Antibody mutations at an interface with ketosteroid isomerase

The target is ketosteroid isomerase from Aliterella atlantica CENA595: MSQAAQKAAISQYYASLAAMDRDGWLEVLAADAVIYDPVGKPPLRVQENSPKFFDLLSRFYKQFAIVQDYVFIVGQKAAVKWTMRVVAINERTAKAEGISVFEFDKQGKIALIESYWDEASIKGQLAG

The starting binder is an antibody Fv: VH: DVQLVEPGAELVQPGASVKMSCKASGYSIRKYAVNWEKQRPGKGLEWIGNIKLASGYKNYDDKFKSKATLTIDTSSNTAYMQLSSLTSEDSAVYYCTRQYQAVLDYWGQGTSVTVSS VL: DIVMTQSQKFMSTSVGDRVSITCKASQNVAFFLAWYQQKPGQSPKALIYLQLIRLTGVPDRFTGSGSGTDFTLTISNVQSEDLADYFCLQLFTTPPTFGGGTKLEIK

The predicted pose of the binder on its target:
Amino acid sequence: MSQAAQKAAISQYYASLAAMDRDGWLEVLAADAVIYDPVGKPPLRVQENSPKFFDLLSRFYKQFAIVQDYVFIVGQKAAVKWTMRVVAINERTAKAEGISVFEFDKQGKIALIESYWDEASIKGQLAG
Amino acid sequence: DVQLVEPGAELVQPGASVKMSCKASGYSIRKYAVNWEKQRPGKGLEWIGNIKLASGYKNYDDKFKSKATLTIDTSSNTAYMQLSSLTSEDSAVYYCTRQYQAVLDYWGQGTSVTVSS
Amino acid sequence: DIVMTQSQKFMSTSVGDRVSITCKASQNVAFFLAWYQQKPGQSPKALIYLQLIRLTGVPDRFTGSGSGTDFTLTISNVQSEDLADYFCLQLFTTPPTFGGGTKLEIK
Repeated sequence: MSQAAQKAAISQYYASLAAMDRDGWLEVLAADAVIYDPVGKPPLRVQENSPKFFDLLSRFYKQFAIVQDYVFIVGQKAAVKWTMRVVAINERTAKAEGISVFEFDKQGKIALIESYWDEASIKGQLAG
Repeated sequence: DVQLVEPGAELVQPGASVKMSCKASGYSIRKYAVNWEKQRPGKGLEWIGNIKLASGYKNYDDKFKSKATLTIDTSSNTAYMQLSSLTSEDSAVYYCTRQYQAVLDYWGQGTSVTVSS
Repeated sequence: DIVMTQSQKFMSTSVGDRVSITCKASQNVAFFLAWYQQKPGQSPKALIYLQLIRLTGVPDRFTGSGSGTDFTLTISNVQSEDLADYFCLQLFTTPPTFGGGTKLEIK
């Protein structure tokens, strides 16, 4: 699988999240994909939990964007440094940075995501 | 490579309709919203509306709700905009664009519509 | 609708100069502001989004700043190929709305 195709899958992953587009998000994920976001919490098992995940996103966030500041790809893994900017339903804003490691399967689907970031910081910024 | 291809020009009569295409390559058109914009000489750009097939939503600026109709054909990877009841006010260049998060990151070449008398 | 105002419709400058183009929103758009360049006879090209993030391939002499209602695109070390219209777009509130544009002329 080419690095261009891997970059496209990563871009679609983040664009689908920003658009609240579950179908576009699922298209780049393996059927058995597992997401640790952040690492340390119970994983999201994509096929079982994605409707609830998107419901929660829409309840808390009016709008957000996730910028890929750096993307490094070696073999079937990618490390992505990102910056997330959010506007909550209460119109407060927040910013977070993190690193996510993506692992691709042999079909070029994302099979594993491990995201390293401080989720409590976002909650603190949005609470005031 | 991502590309949006539009026809170059359309010459049409007042009162007629025109349907213009926006063929995507390098990605599946159903994955990102397609926006449409109008540009007249001496005026800035105006947003007409967008369509996102996966979510099923179409949104139009109020000024264009009775003028424009947006559709997508996934089998041909093509978005369409139809303009109805054409007047000289509709003479413009029309762009289709791909929306990536908070930016229109790819633009078609534009379709120049001329409404003759 | 949110009105985006670019108060200068035309600007003249020389190669090597620094120029700033402003865009003012009638309501808060947070950081959801993008800048576009349109060279004569061409379709627009995205330069900057989220008020400060450059698109791939955009030279670092293009920078964005501001937030909320007041935004600035700065072009350092202006080059002859920077002859273009520059306009902002807010993508925070529907309908998205564009600034009227600023035509940059190179002496």

The heavy chain mainly faces the target's helices, around Gln12, Ala15 and Glu27, while the light chain covers strands running through Gln63, Ala65 and Val87. The prefixes H: and L: mark heavy and light chain residues, numbered sequentially along each chain, and unprefixed numbered residues belong to the target. All structures and binding outcomes here come from computation rather than measurement. Each mutant is compared with the parent sequence, the best design so far.

What happens with H:Lys31 to Arg, in CDR-H1, where the lysine rests against Gln12? The mutant scores far above the parent sequence and replaces it. Arginine keeps Gln12 and reaches Ala8, while H:Ala54 gains contact with Asp23. The charge is unchanged, so the broader hydrogen-bonding tip may help the loop settle against the helices.

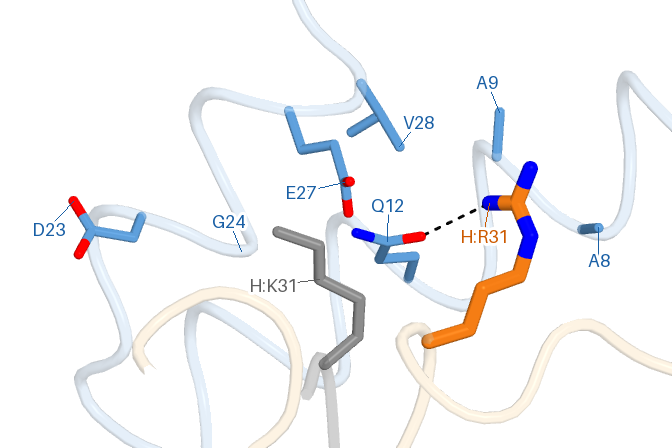
H:Lys31 to Arg, with the old side chain gray, the new one orange, and target residues including Ala8, Gln12 and Glu27 blue. Each close-up shows one of several predicted models, with close polar atoms joined by dashes; a bond that most other predictions lack is treated as absent in the text.

In CDR-L1, a phenylalanine lies across Arg85, Val87 and Thr93, so how does L:Phe31 to Ile fare? It scores far below the parent sequence, and no reliable bound structure emerges. A flat ring probably covers this strand surface in a way that a short, branched chain cannot.

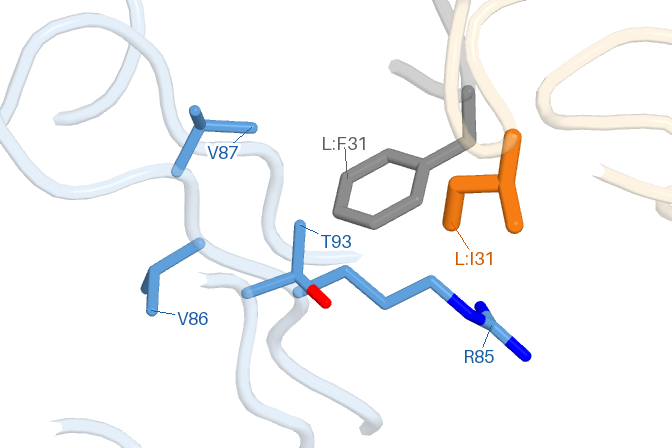
L:Phe31 to Ile beside target Arg85, Val87 and Thr93.

And L:Phe32 to Leu, next door, where the ring touches Gln63, Phe64 and Val87? This scores below the parent sequence. Leucine keeps only Gln63, and nearby backbone hydrogen bonds rearrange. Both residues are hydrophobic, which suggests that the ring's breadth matters.

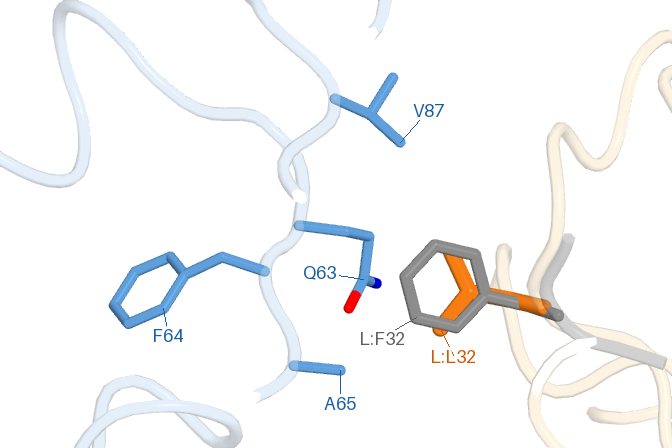
L:Phe32 to Leu beside target Gln63, Phe64 and Val87.

What if H:Ser55 to His accompanies L:Phe92 to Glu, when the CDR-H2 serine touches Asp23 and the CDR-L3 ring meets Lys62, Gln63 and Val87? The pair scores below the parent sequence. Histidine finds no lasting partner, and H:Ala54 loses Asp23. Glutamate forms a salt bridge with Lys62, perhaps poor compensation for the ring's packing, though either mutation could be responsible.

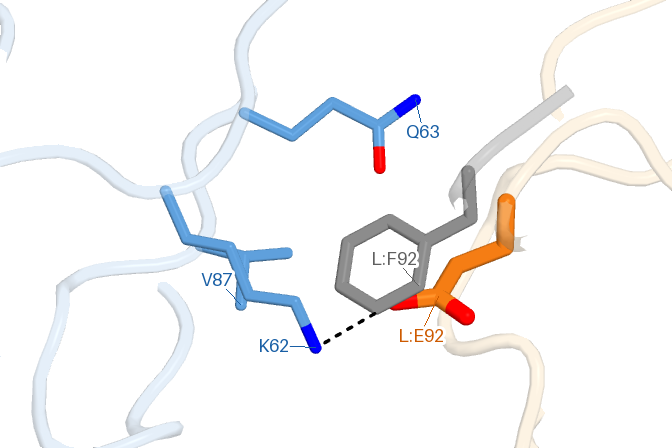
L:Phe92 to Glu beside target Lys62, Gln63 and Val87.

How about L:Leu50 to Phe, in CDR-L2, where leucine sits against Ala65? The mutant scores far below the parent sequence and cannot be placed on the target with confidence. The space over this small alanine may be too tight for a rigid ring.

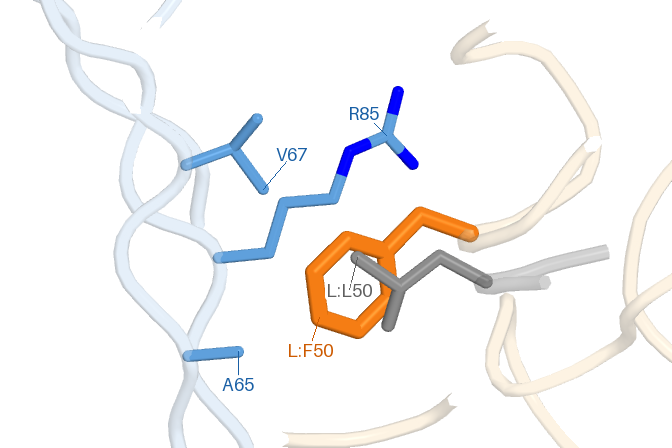
L:Leu50 to Phe beside target Ala65, Val67 and Arg85.

In CDR-H3, H:Gln101 touches Ala15 and Ala18 and hydrogen-bonds to the backbone of Ile66. What follows from H:Gln101 to Trp together with L:Phe32 to Val, at the ring facing Gln63, Phe64 and Val87? The result scores far below the parent sequence, with no dependable binding geometry. Tryptophan may crowd glutamine's site while valine covers less of the strands, but their effects cannot be separated.

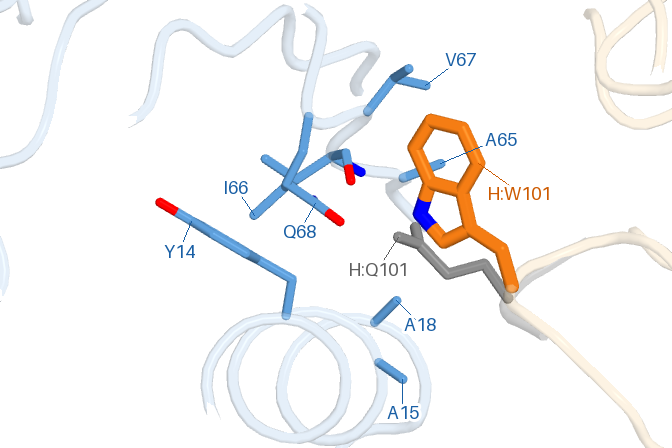
H:Gln101 to Trp, overlaid on the parent's pose, near target Ala15, Ala18 and Ile66.

Val67 is grazed by a framework tyrosine and contacted by a CDR-L2 isoleucine, so what do L:Tyr49 to Arg and L:Ile53 to Thr do? Together they score about level with the parent sequence, which stays. Arginine still grazes Val67, threonine makes no stable contact, and L:Leu50 gains a backbone hydrogen bond with Arg85. This edge may be tolerant, or gain and loss may cancel.

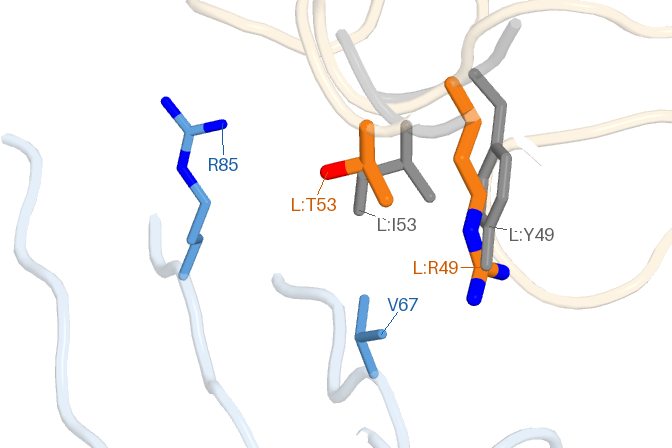
L:Tyr49 to Arg and L:Ile53 to Thr beside target Val67 and Arg85.

What comes of pairing H:Ala54 to Leu, at the CDR-H2 contact with Asp23, and L:Phe92 to Val, at the contact with Lys62, Gln63 and Val87? This mutant scores below the parent sequence. Leucine adds Gly24 and L:Leu50 picks up Arg85, but valine only brushes Lys62 and Gln63. Both mutants lacking this ring lose ground, which points to its packing, although neither isolates it.

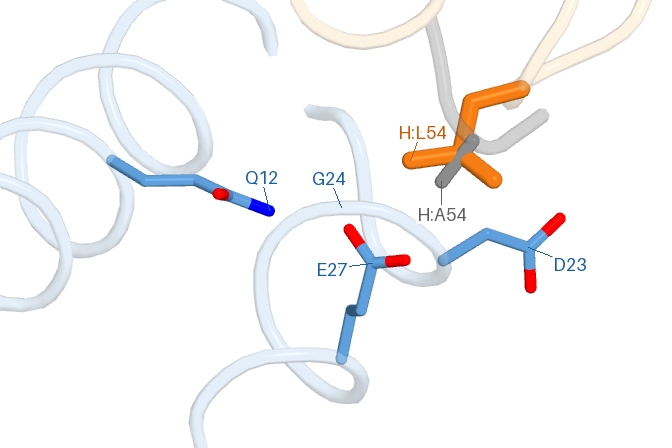
H:Ala54 to Leu beside target Asp23 and Gly24.

A CDR-H1 tyrosine leans on Ala15. How does H:Tyr32 to Val fare alongside H:Gln101 to Trp, at the glutamine linking Ala15, Ala18 and Ile66? The combination scores far below the parent sequence, and its placement is uncertain. Tryptophan is the shared suspect in two large drops, yet each also removes an aromatic residue elsewhere.

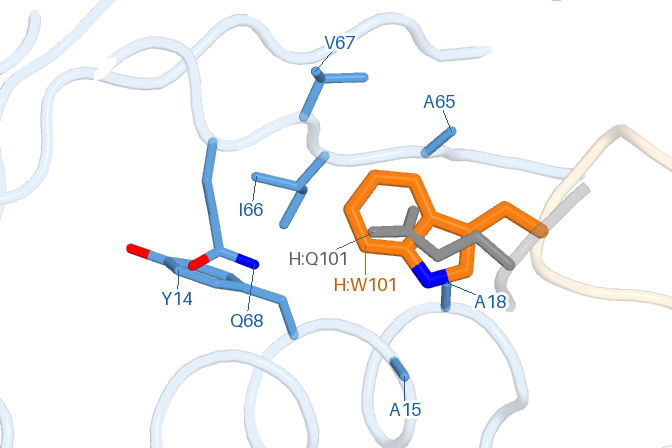
H:Gln101 to Trp among target Tyr14, Ala15, Ala18 and Ile66.

What about H:Ser55 to Leu with L:Leu52 to Ser, where the old serine touches Asp23 and the old CDR-L2 leucine skims Arg85? The pair scores above the parent sequence, and both mutations carry forward. H:Leu55 lies against Asp21, L:Ser52 still skims Arg85, and L:Ile53 gains Arg85, while H:Ala54 loses Asp23. Leucine's reach toward the target loop may help, but the credit cannot be assigned to one mutation.

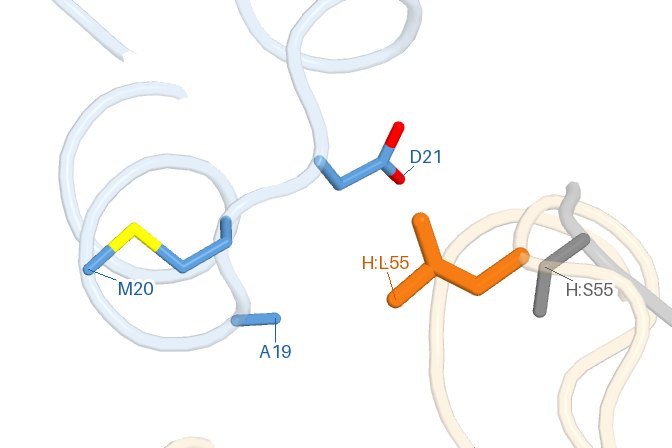
H:Ser55 to Leu, with the earlier binder overlaid on the mutant's pose, near target Ala19, Met20 and Asp21.

What is the effect of L:Leu91 to Gly, at a CDR-L3 residue whose backbone hydrogen-bonds to Gln63? It scores about the same as the parent sequence and is not kept. The bond survives, so the side chain seems to contribute little.

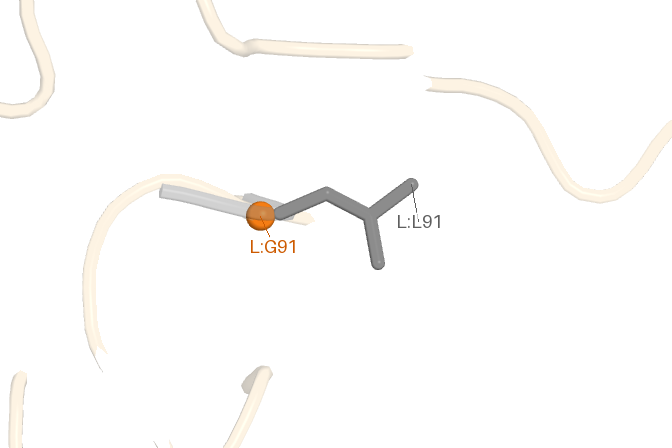
L:Leu91 to Gly, with no target residue close enough to draw.

With the CDR-L2 isoleucine now touching Val67 and Arg85, where does L:Ile53 to Val land? It scores above the parent sequence and takes its place. Valine, one carbon smaller, holds Val67 and releases Arg85. It may fit more comfortably while staying hydrophobic, but the contacts alone do not explain the gain.

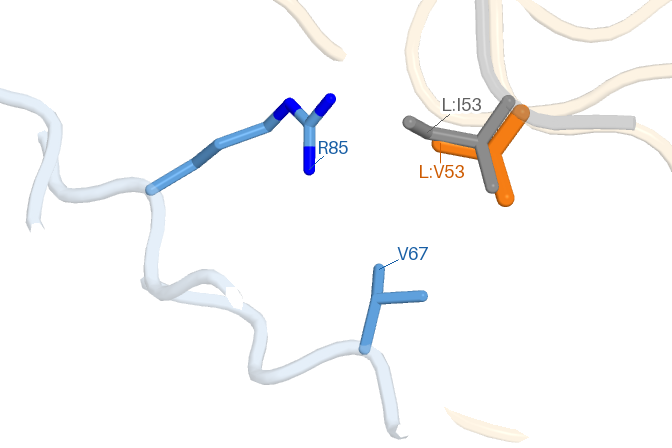
L:Ile53 to Val beside target Val67 and Arg85.

By now H:Arg31 touches Gln12 and Gly24 and forms salt bridges with Asp21 and Glu27, while H:Leu55 rests on Asp21. What do H:Arg31 to Asn and H:Leu55 to Asp bring? The mutant scores roughly even with the parent sequence, which is retained. Asparagine keeps Gln12 and hydrogen-bonds to Glu27, aspartate has no consistent partner, H:Tyr32 gains Gln12, and L:Phe92 loses Gln63. The new contacts may offset the lost ones, so arginine's salt bridges appear dispensable.

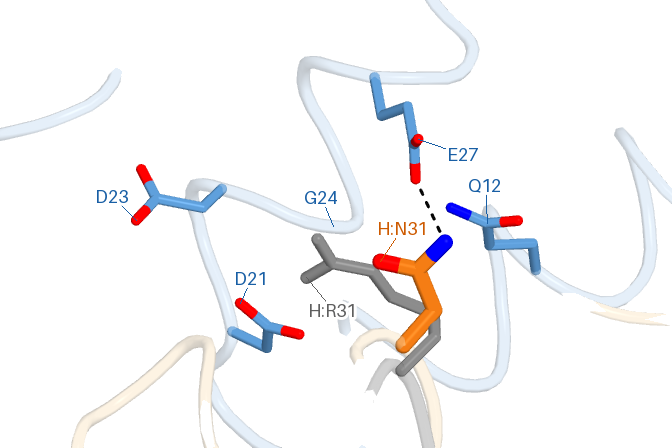
H:Arg31 to Asn beside target Gln12, Asp21 and Glu27.

How do H:Gln101 to Arg and L:Ala30 to Val fare, given that glutamine contacts Ala15, Ala18, Ala65 and the Ile66 backbone, and the CDR-L1 alanine just reaches Val87 and Thr93? They score far below the parent sequence, yielding no trustworthy complex. A long, charged side chain plausibly fits badly among alanines, although valine may share the blame.

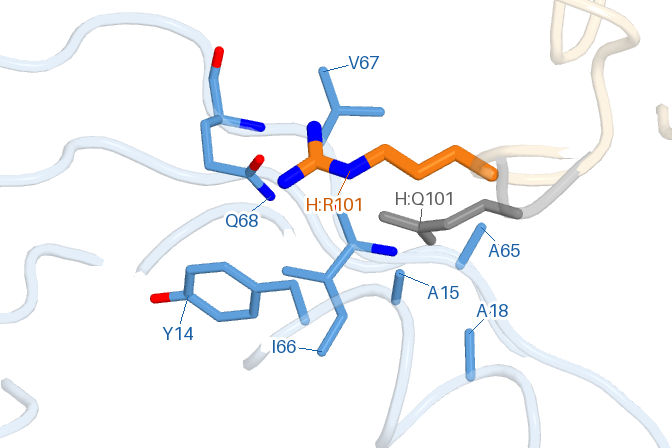
H:Gln101 to Arg, overlaid on the parent's pose, near target Ala15, Ala18, Ala65 and Ile66.

The best design scores far above the start and has a confidently predicted interface. It carries H:Lys31 to Arg, H:Ser55 to Leu, L:Leu52 to Ser and L:Ile53 to Val: VH: DVQLVEPGAELVQPGASVKMSCKASGYSIRRYAVNWEKQRPGKGLEWIGNIKLALGYKNYDDKFKSKATLTIDTSSNTAYMQLSSLTSEDSAVYYCTRQYQAVLDYWGQGTSVTVSS VL: DIVMTQSQKFMSTSVGDRVSITCKASQNVAFFLAWYQQKPGQSPKALIYLQSVRLTGVPDRFTGSGSGTDFTLTISNVQSEDLADYFCLQLFTTPPTFGGGTKLEIK

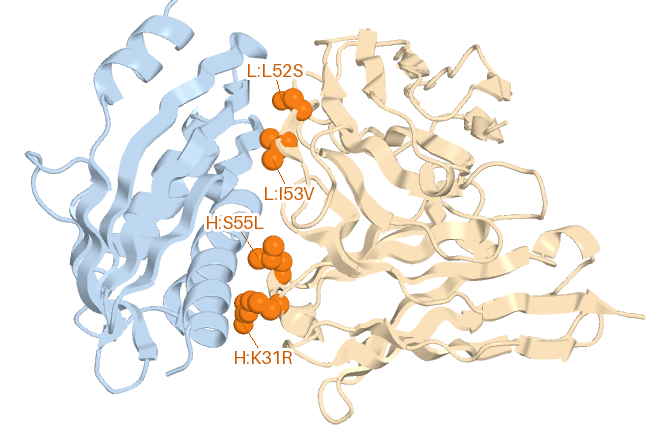
The whole final complex, with the target pale blue, the binder pale orange, and side chains that differ from the start as orange spheres.

What, then, does this target want? On its strands, the predictions favor aromatic rings at L:Phe31, L:Phe32 and probably L:Phe92, with modest aliphatic side chains at L:Leu50 and L:Val53. Between helix and strand they favor keeping H:Gln101, with its hydrogen bond to the target backbone, though that evidence comes from paired mutations. H:Tyr32 and the untested H:Tyr100 flank it on Ala15. Near the acidic Asp21 and Glu27, they prefer H:Arg31 to lysine, tolerate asparagine in one pairing, and favor H:Leu55 when it comes with L:Ser52. They argue against shrinking the light chain rings, trading ring packing for a salt bridge, or pushing bulk or charge against the target's alanines.